Side-chain swaps in a minibinder against a Deinococcus sigma-70 region 2 protein

The target is an RNA polymerase sigma-70 region 2 domain-containing protein from Deinococcus.

Target sequence: MSIVSHVELGADAPLDVHAALLHDMVASKGSDMTACIQTFHRLLFALAARYPFPDPEEAVYLALSDIRHCCPGWTSSRLPAKVWVLAVAKRRFDQVARVNPSDERC

Starting binder sequence: PSREERIEEKRELIEKFRNNIFNFGLGLEELIDAYERLKDEGAPEESVEEEKQDVKDFAEYKKINTKKLKKAIKELKKEIKELQ

Computed backbone of the complex, before any changes:
């Protein structure tokens, strides 16, 4: 009904060279994360390095798990693939840091 | 669809658009942080310039689309009020 439902990424977006990667990941229901890891691994670790994580690899693993789980929602996010991946990762890293800035120390 | 279903669909769109705007802000911050980290590490000049351009492109995208989404949220709220 409302024309606001037609606010679309594609009309004003820069070329999203990584969109095919996320489309493939959505189609596989996250079963093949290889291309995502290869493409974004360096950026994910760069982002994680901003946090005082004792185990940045575990934080990146959790972010990748969220990316896998949430990937069907990427198309409705209105974000380019790279930005969406980084946004999901930041949300996870913020959660980990907030709950426990140093304290998965049980 | 019923009037109540139409209202709920619009409320869901409002929440989706609010999440989009929030995530644009987070995405820009993290894209900037990643660019700066690559530059500080001495990554190849071509990679650093690619990330710099991605920051510029997304910052403009965020600016334009945040304005569009805020306007859309305002219109959805008016439409809900008219249905109530």
């Amino acid at each position: 009904m409302s024309i606001v439902s037609h606010v679309e990424l594609g009309a004003d977006a820069p070329l999203d060279v990584h969109a095919a990667l996320l489309h493939d990941m959505v189609a596989s229901k996250g079963s093949d994360m290889t291309a995502c890891i290869q493409t974004f691994h360096r950026l994910l670790f760069a982002l994680a390095a901003r946090y005082p994580f004792p185990d940045p690899e575990e934080a990146v693993y959790l972010a990748l798990s969220d990316i896998r789980h949430c990937c069907p929602g990427w198309t409705s996010s209105r974000l380019p693939a790279k930005v969406w991946v980084l946004a999901v990762a930041k949300r996870r890293f913020d959660q980990v840091a907030r709950v426990n800035p140093s304290d998965e120390r049980c | 669809p019923s009037r109540e279903e139409r209202i709920e669909e619009k409320r869901e769109l409002i929440e989706k658009f609010r999440n989009n705007i929030f995530n644009f802000g987070l995405g820009l911050e993290e894209l900037i942080d990643a660019y700066e980290r690559l530059k500080d590490e001495g990554a190849p000049e071509e990679s650093v310039e690619e990330e710099k351009q991605d920051v510029k492109d997304f910052a403009e995208y965020k600016k334009i689309n945040t304005k569009k989404l805020k306007k859309a949220i305002k219109e959805l709220k008016k439409e809900i009020k008219e249905l109530q």

All structures and binding outcomes here are computed predictions, not measurements.

1. The first candidate swaps Ala34 to Val in binder helix 1, where alanine only grazes target Leu43 and Ala46. The swap is computed to be strongly favorable, and this candidate becomes the incumbent, the design that later swaps build on and are compared with. Val34 packs against target Leu47 and Leu86, probably filling hydrophobic space that alanine leaves open.

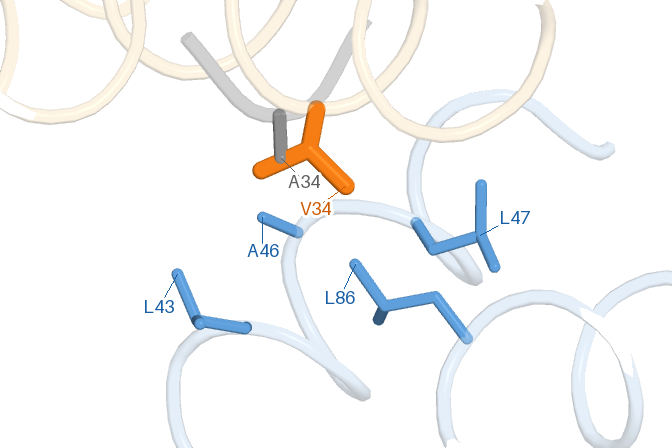
Ala34 to Val beside target Leu43, Ala46, Leu47 and Leu86, with the old side chain gray, the new one orange and target residues blue. The close-ups each come from a single predicted structure, whose polar contacts are dashed; a bond that most other predictions lack is treated as absent in the text.

2. Glu79 to Leu, in binder helix 2, replaces a residue that just brushes target Ser2. The result is computed to be strongly unfavorable. The candidate cannot be placed reliably on the target, so contacts offer no explanation.

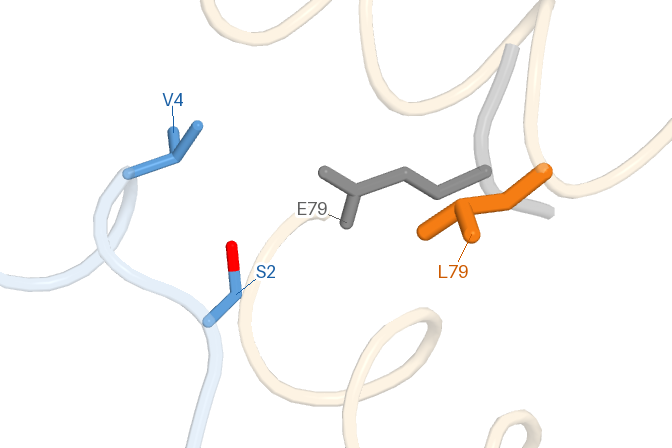
Glu79 to Leu, overlaid on the earlier design's pose, near target Ser2 and Val4.

3. Val34 to Leu lengthens the side chain resting on target Leu47 and Leu86. This swap is computed to be unfavorable. Leu34 meets target Leu43 instead, and binder Arg37 loses contact with target Ala49, suggesting that leucine's shape suits the patch less well.

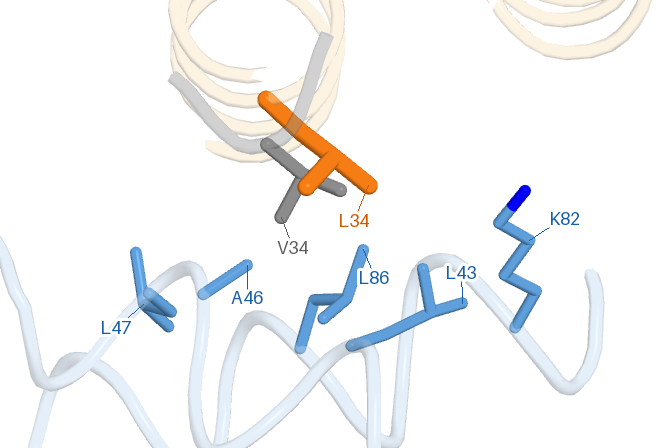
Val34 to Leu with target Leu43, Ala46, Leu47, Lys82 and Leu86.

4. This candidate combines Arg37 to Glu in helix 1 with Ser47 to Glu in helix 2. Arg37 lies against target Ala46, Ala49 and Arg50, while Ser47 has no consistent partner. Computed to be favorable, the pair is carried forward. Glu37 keeps the packing and adds a salt bridge to target Arg50, and Glu47 forms one with target Arg42. Better charge matching is the likely reason, though neither swap is tested alone.

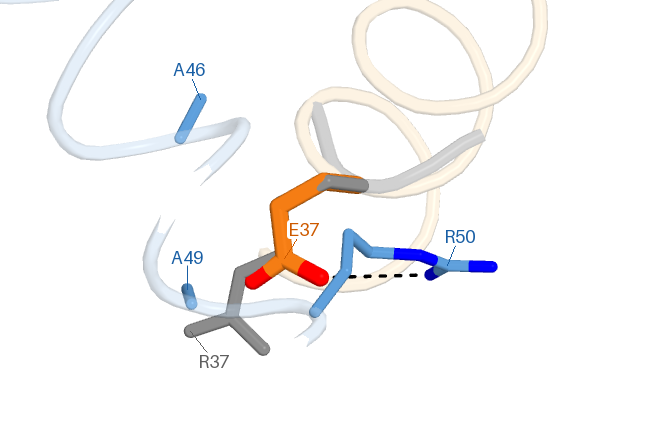
Arg37 to Glu with target Ala46, Ala49 and Arg50.

5. Val34 to Met accompanies Glu47 to Asp. In the incumbent, Val34 contacts target Leu43, Leu47 and Leu86, and Glu47 pairs with target Arg42. Together the swaps are computed to be unfavorable. Both new residues keep those partners, but binder Glu36 and Asp40 lose salt bridges to target Arg50. The longer methionine or the shorter acid may disturb the fit nearby.

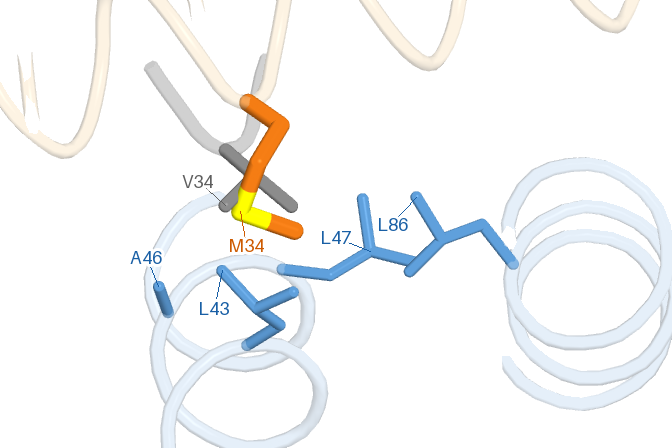
Val34 to Met with target Leu43, Ala46, Leu47 and Leu86.

6. Lys16 to Gln and Asn20 to Trp both alter helix 1. Lys16 skims target Ser76, while Asn20 hydrogen-bonds to target Arg78 and the backbone of Ser76 and Ser77. The combination is computed to be neutral, and the incumbent stays. Gln16 has no lasting contact; Trp20 retains the Ser76 bond and lies against target Leu9 and Arg78. Added packing may offset the lost hydrogen bonds.

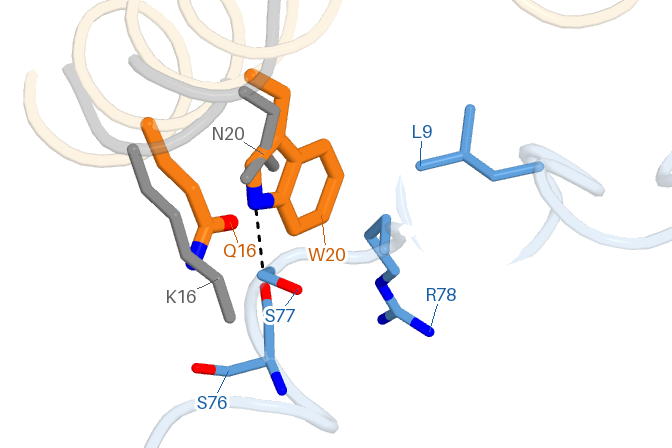
Asn20 to Trp and Lys16 to Gln with target Leu9, Ser76, Ser77 and Arg78.

7. Asp54 to Gln neutralizes a helix 2 residue that forms a salt bridge with target Lys82. The computed effect is negligible, so aspartate remains. Gln54 hydrogen-bonds to and rests against the same lysine, apparently an adequate substitute for the charge pair.

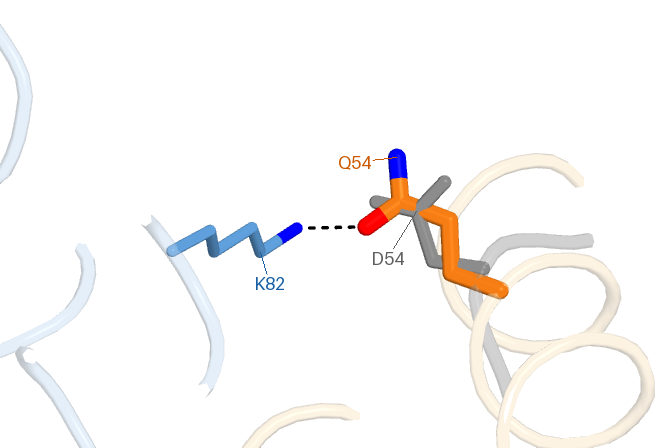
Asp54 to Gln with target Lys82.

8. Glu37 to Val is paired with Tyr61 to Trp. Glu37 contacts target Ala46, Ala49 and Arg50; Tyr61, in helix 2, touches target loop residues Leu9, Ala13, Pro14 and Pro80 and hydrogen-bonds to the Arg78 backbone. The candidate is computed to be unfavorable. Much of the packing survives, but that hydrogen bond disappears, as do the salt bridges from binder positions 37 and 40 to target Arg50. Either polar loss could be responsible.

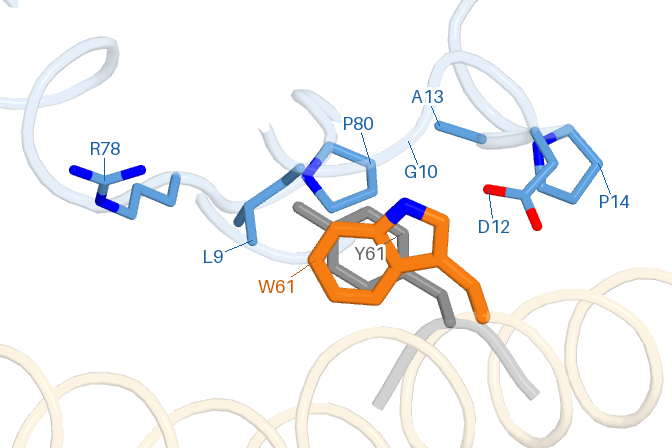
Tyr61 to Trp with target residues including Leu9, Ala13, Pro14, Arg78 and Pro80.

9. Phe24 to Leu replaces a helix 1 ring that lies on target loop residues Arg78 and Leu79. Leucine is computed to be unfavorable here. It hardly reaches Leu79, and binder Asn20 loses its packing on target Arg78 and its bond to the Ser77 backbone. The ring probably helps seat this loop against the binder.

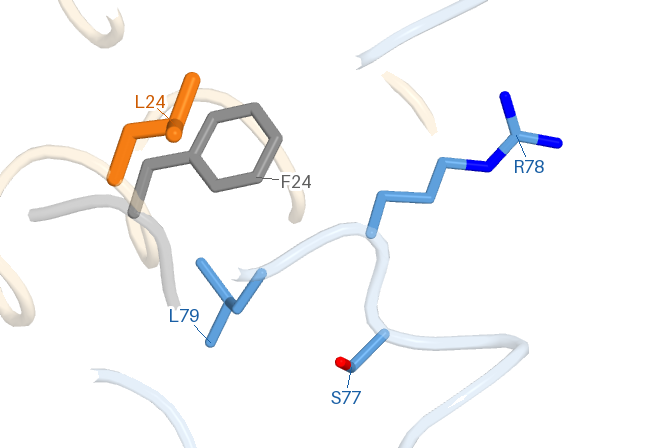
Phe24 to Leu with target Ser77, Arg78 and Leu79.

10. Phe24 to Ile puts a beta-branched side chain where the ring meets target Arg78 and Leu79. This is computed to be strongly unfavorable. Ile24 only grazes Leu79, binder Asn20 suffers the same losses as with leucine, and binder Phe58 also parts from Leu79. Hydrophobicity without the ring's reach and flat face seems insufficient.

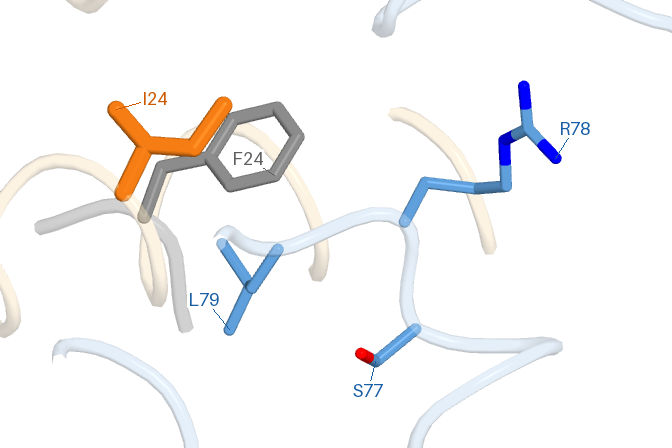
Phe24 to Ile with target Ser77, Arg78 and Leu79.

11. Asn20 to Ser shortens the side chain that hydrogen-bonds to target Ser76, Ser77 and Arg78. The computed outcome is strongly unfavorable. Ser20 keeps only a glancing contact with Arg78. Since tryptophan is tolerated in candidate 6, reaching the loop likely matters more than polarity alone.

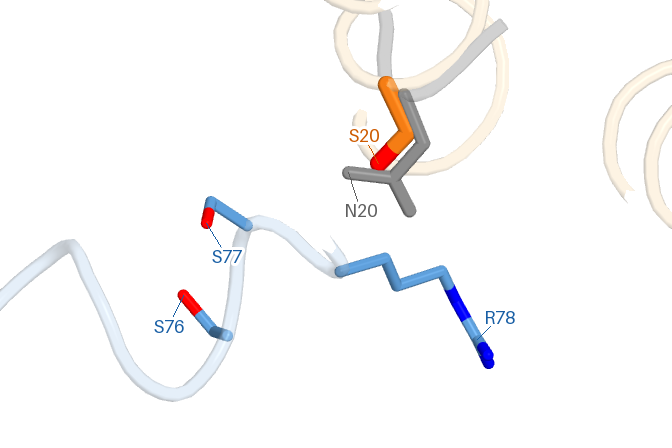
Asn20 to Ser with target Ser76, Ser77 and Arg78.

12. Ala72 to Val enlarges a helix 2 residue in light contact with target Val4 and Val7. It is computed to make little difference and is not kept. Val72 packs against Val7, a contact that may be too peripheral to matter.

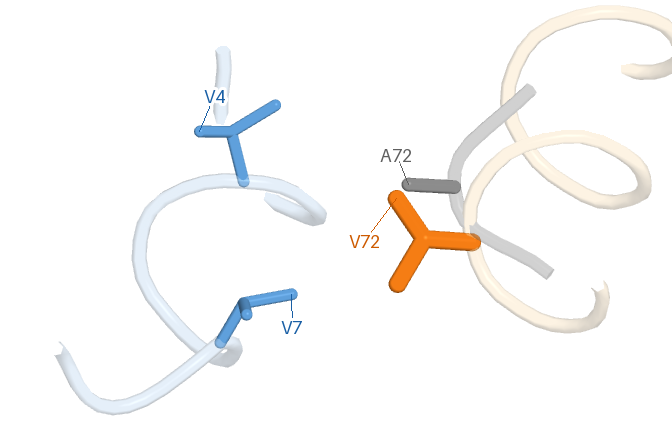
Ala72 to Val with target Val4 and Val7.

13. Glu30 to Ala trims a helix 1 residue that contacts target Val83, Leu86, Ala87 and Lys90 and hydrogen-bonds to the Ala87 backbone. The swap is computed to be strongly favorable and gives a new incumbent. Ala30 sits against target Leu47, Leu86 and Lys90. Binder Leu26 gains packing on target Lys90 and Arg91, as does binder Asp33 on target Arg50. Alanine probably allows a closer fit and avoids burying a charge on a largely nonpolar surface.

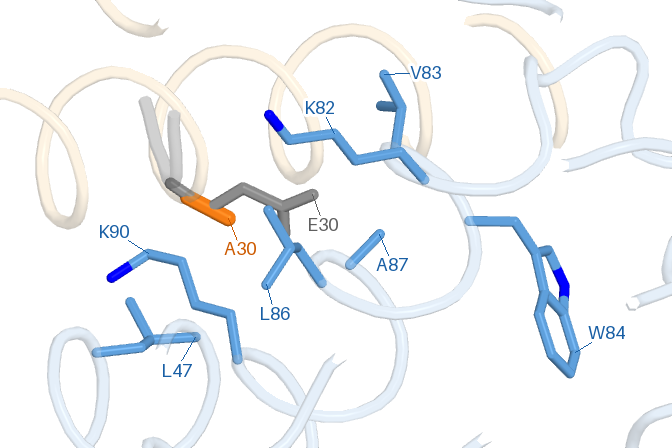
Glu30 to Ala with target residues including Leu47, Val83, Leu86, Ala87 and Lys90.

14. Ala30 to Trp comes with Asp57 to Ile. Ala30 touches target Leu47, Leu86 and Lys90, whereas Asp57, in helix 2, has no regular partner. The pair is computed to be strongly unfavorable. Ile57 reaches target Pro14 and Leu15, and Trp30 lies on target Ala87 and Lys90, away from both leucines. Binder Leu26 and Glu29 lose their packing on Lys90. Crowding by tryptophan is plausible, but its effect cannot be separated from that of Ile57.

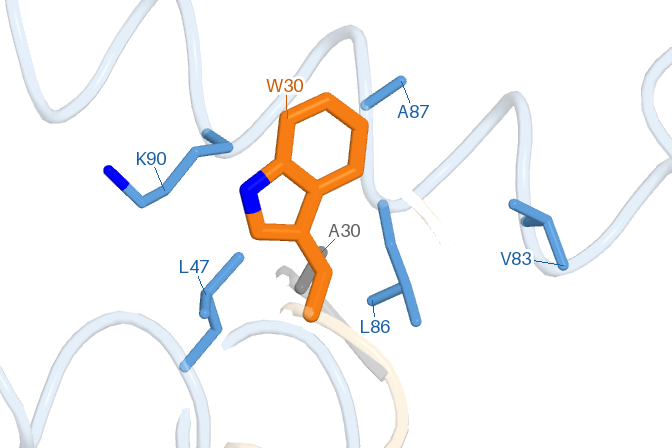
Ala30 to Trp with target Leu47, Val83, Leu86, Ala87 and Lys90.

15. Ala43 to Gln extends a binder loop residue that brushes target Arg42. With the swap computed to be neutral, the incumbent stands. Gln43 hydrogen-bonds to Arg42, perhaps adding little because binder Glu47 already engages that arginine.

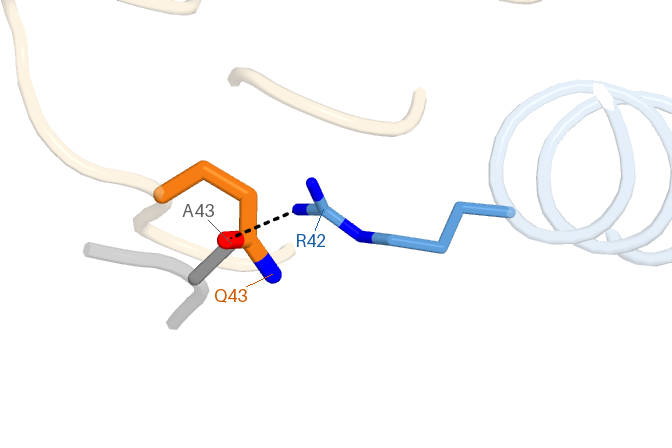
Ala43 to Gln with target Arg42.

16. This candidate joins Leu26 to Arg with Ala30 to Gly. Leu26 rests on target Lys90 and Arg91, and Ala30 on target Leu47, Leu86 and Lys90. The computed result is essentially unchanged, and neither swap is kept. Arg26 packs along target Ala87, Lys90 and Arg91, close to the positive charge of Arg91, while Gly30 only skims alanine's partners. Gains and losses may cancel.

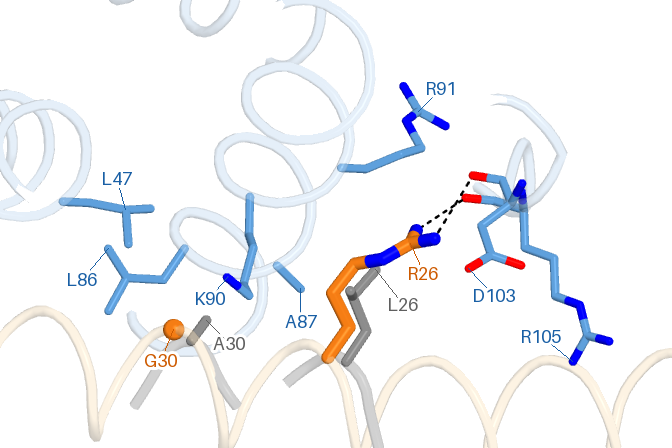
Leu26 to Arg and Ala30 to Gly with target residues including Leu47, Leu86, Ala87, Lys90 and Arg91.

17. Gly27 to Leu adds a side chain where helix 1 lightly touches target Val83 and Ala87. The addition is computed to be strongly unfavorable. Leu27 contacts target Leu79, Val83 and Ala87, but the binder shifts: its Leu26, Ala30 and Phe58 separate from target Arg91, Leu47 and Leu79, respectively. Glycine likely permits a close approach that leucine obstructs.

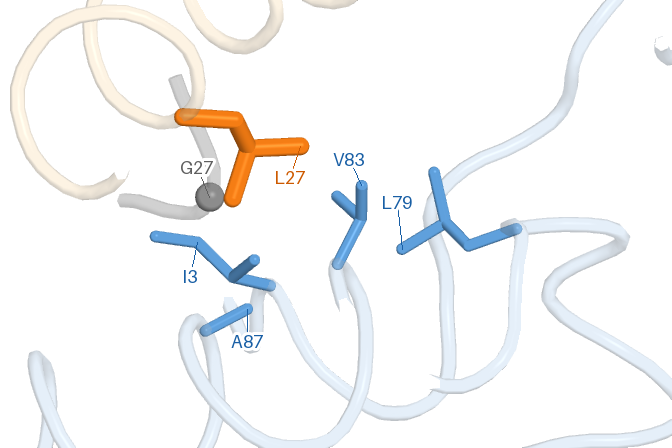
Gly27 to Leu with target Ile3, Leu79, Val83 and Ala87.

The best design overall is candidate 13, which carries Glu30 to Ala, Ala34 to Val, Arg37 to Glu and Ser47 to Glu. Relative to the start it is computed to be strongly favorable, and its interface is predicted with confidence.

Final binder sequence: PSREERIEEKRELIEKFRNNIFNFGLGLEALIDVYEELKDEGAPEEEVEEEKQDVKDFAEYKKINTKKLKKAIKELKKEIKELQ

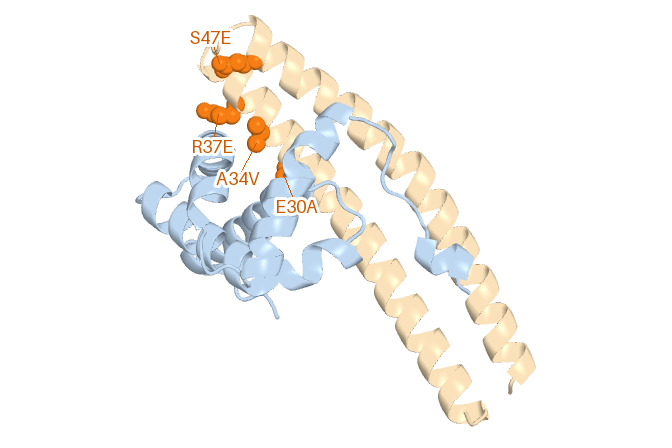
The final complex, with the target pale blue, the binder pale orange and side chains that differ from the start as orange spheres.

The predictions favor compact residues where binder helix 1 meets the target's hydrophobic helical surface around Leu43, Leu47, Val83 and Leu86: glycine at 27, alanine at 30 and valine at 34. At the target's Ser76 to Pro80 segment, they favor an aromatic ring at binder position 24 and a residue at 20 long enough to hydrogen-bond to the backbone, with binder Phe58 and Tyr61 packing alongside. Acids suit the surrounding positive charges, with binder Glu36, Glu37 and Asp40 facing target Arg50, binder Glu47 facing target Arg42, and binder Glu51 and Asp54 facing target Lys82, although glutamine also serves at 54.

The predictions argue against bulk at binder position 27, glutamate and possibly large rings at 30, side chains longer than valine at 34, leucine or isoleucine at 24, serine at 20 and, for unexplained reasons, leucine at 79. Added contacts at 43 and 72 bring no predicted gain.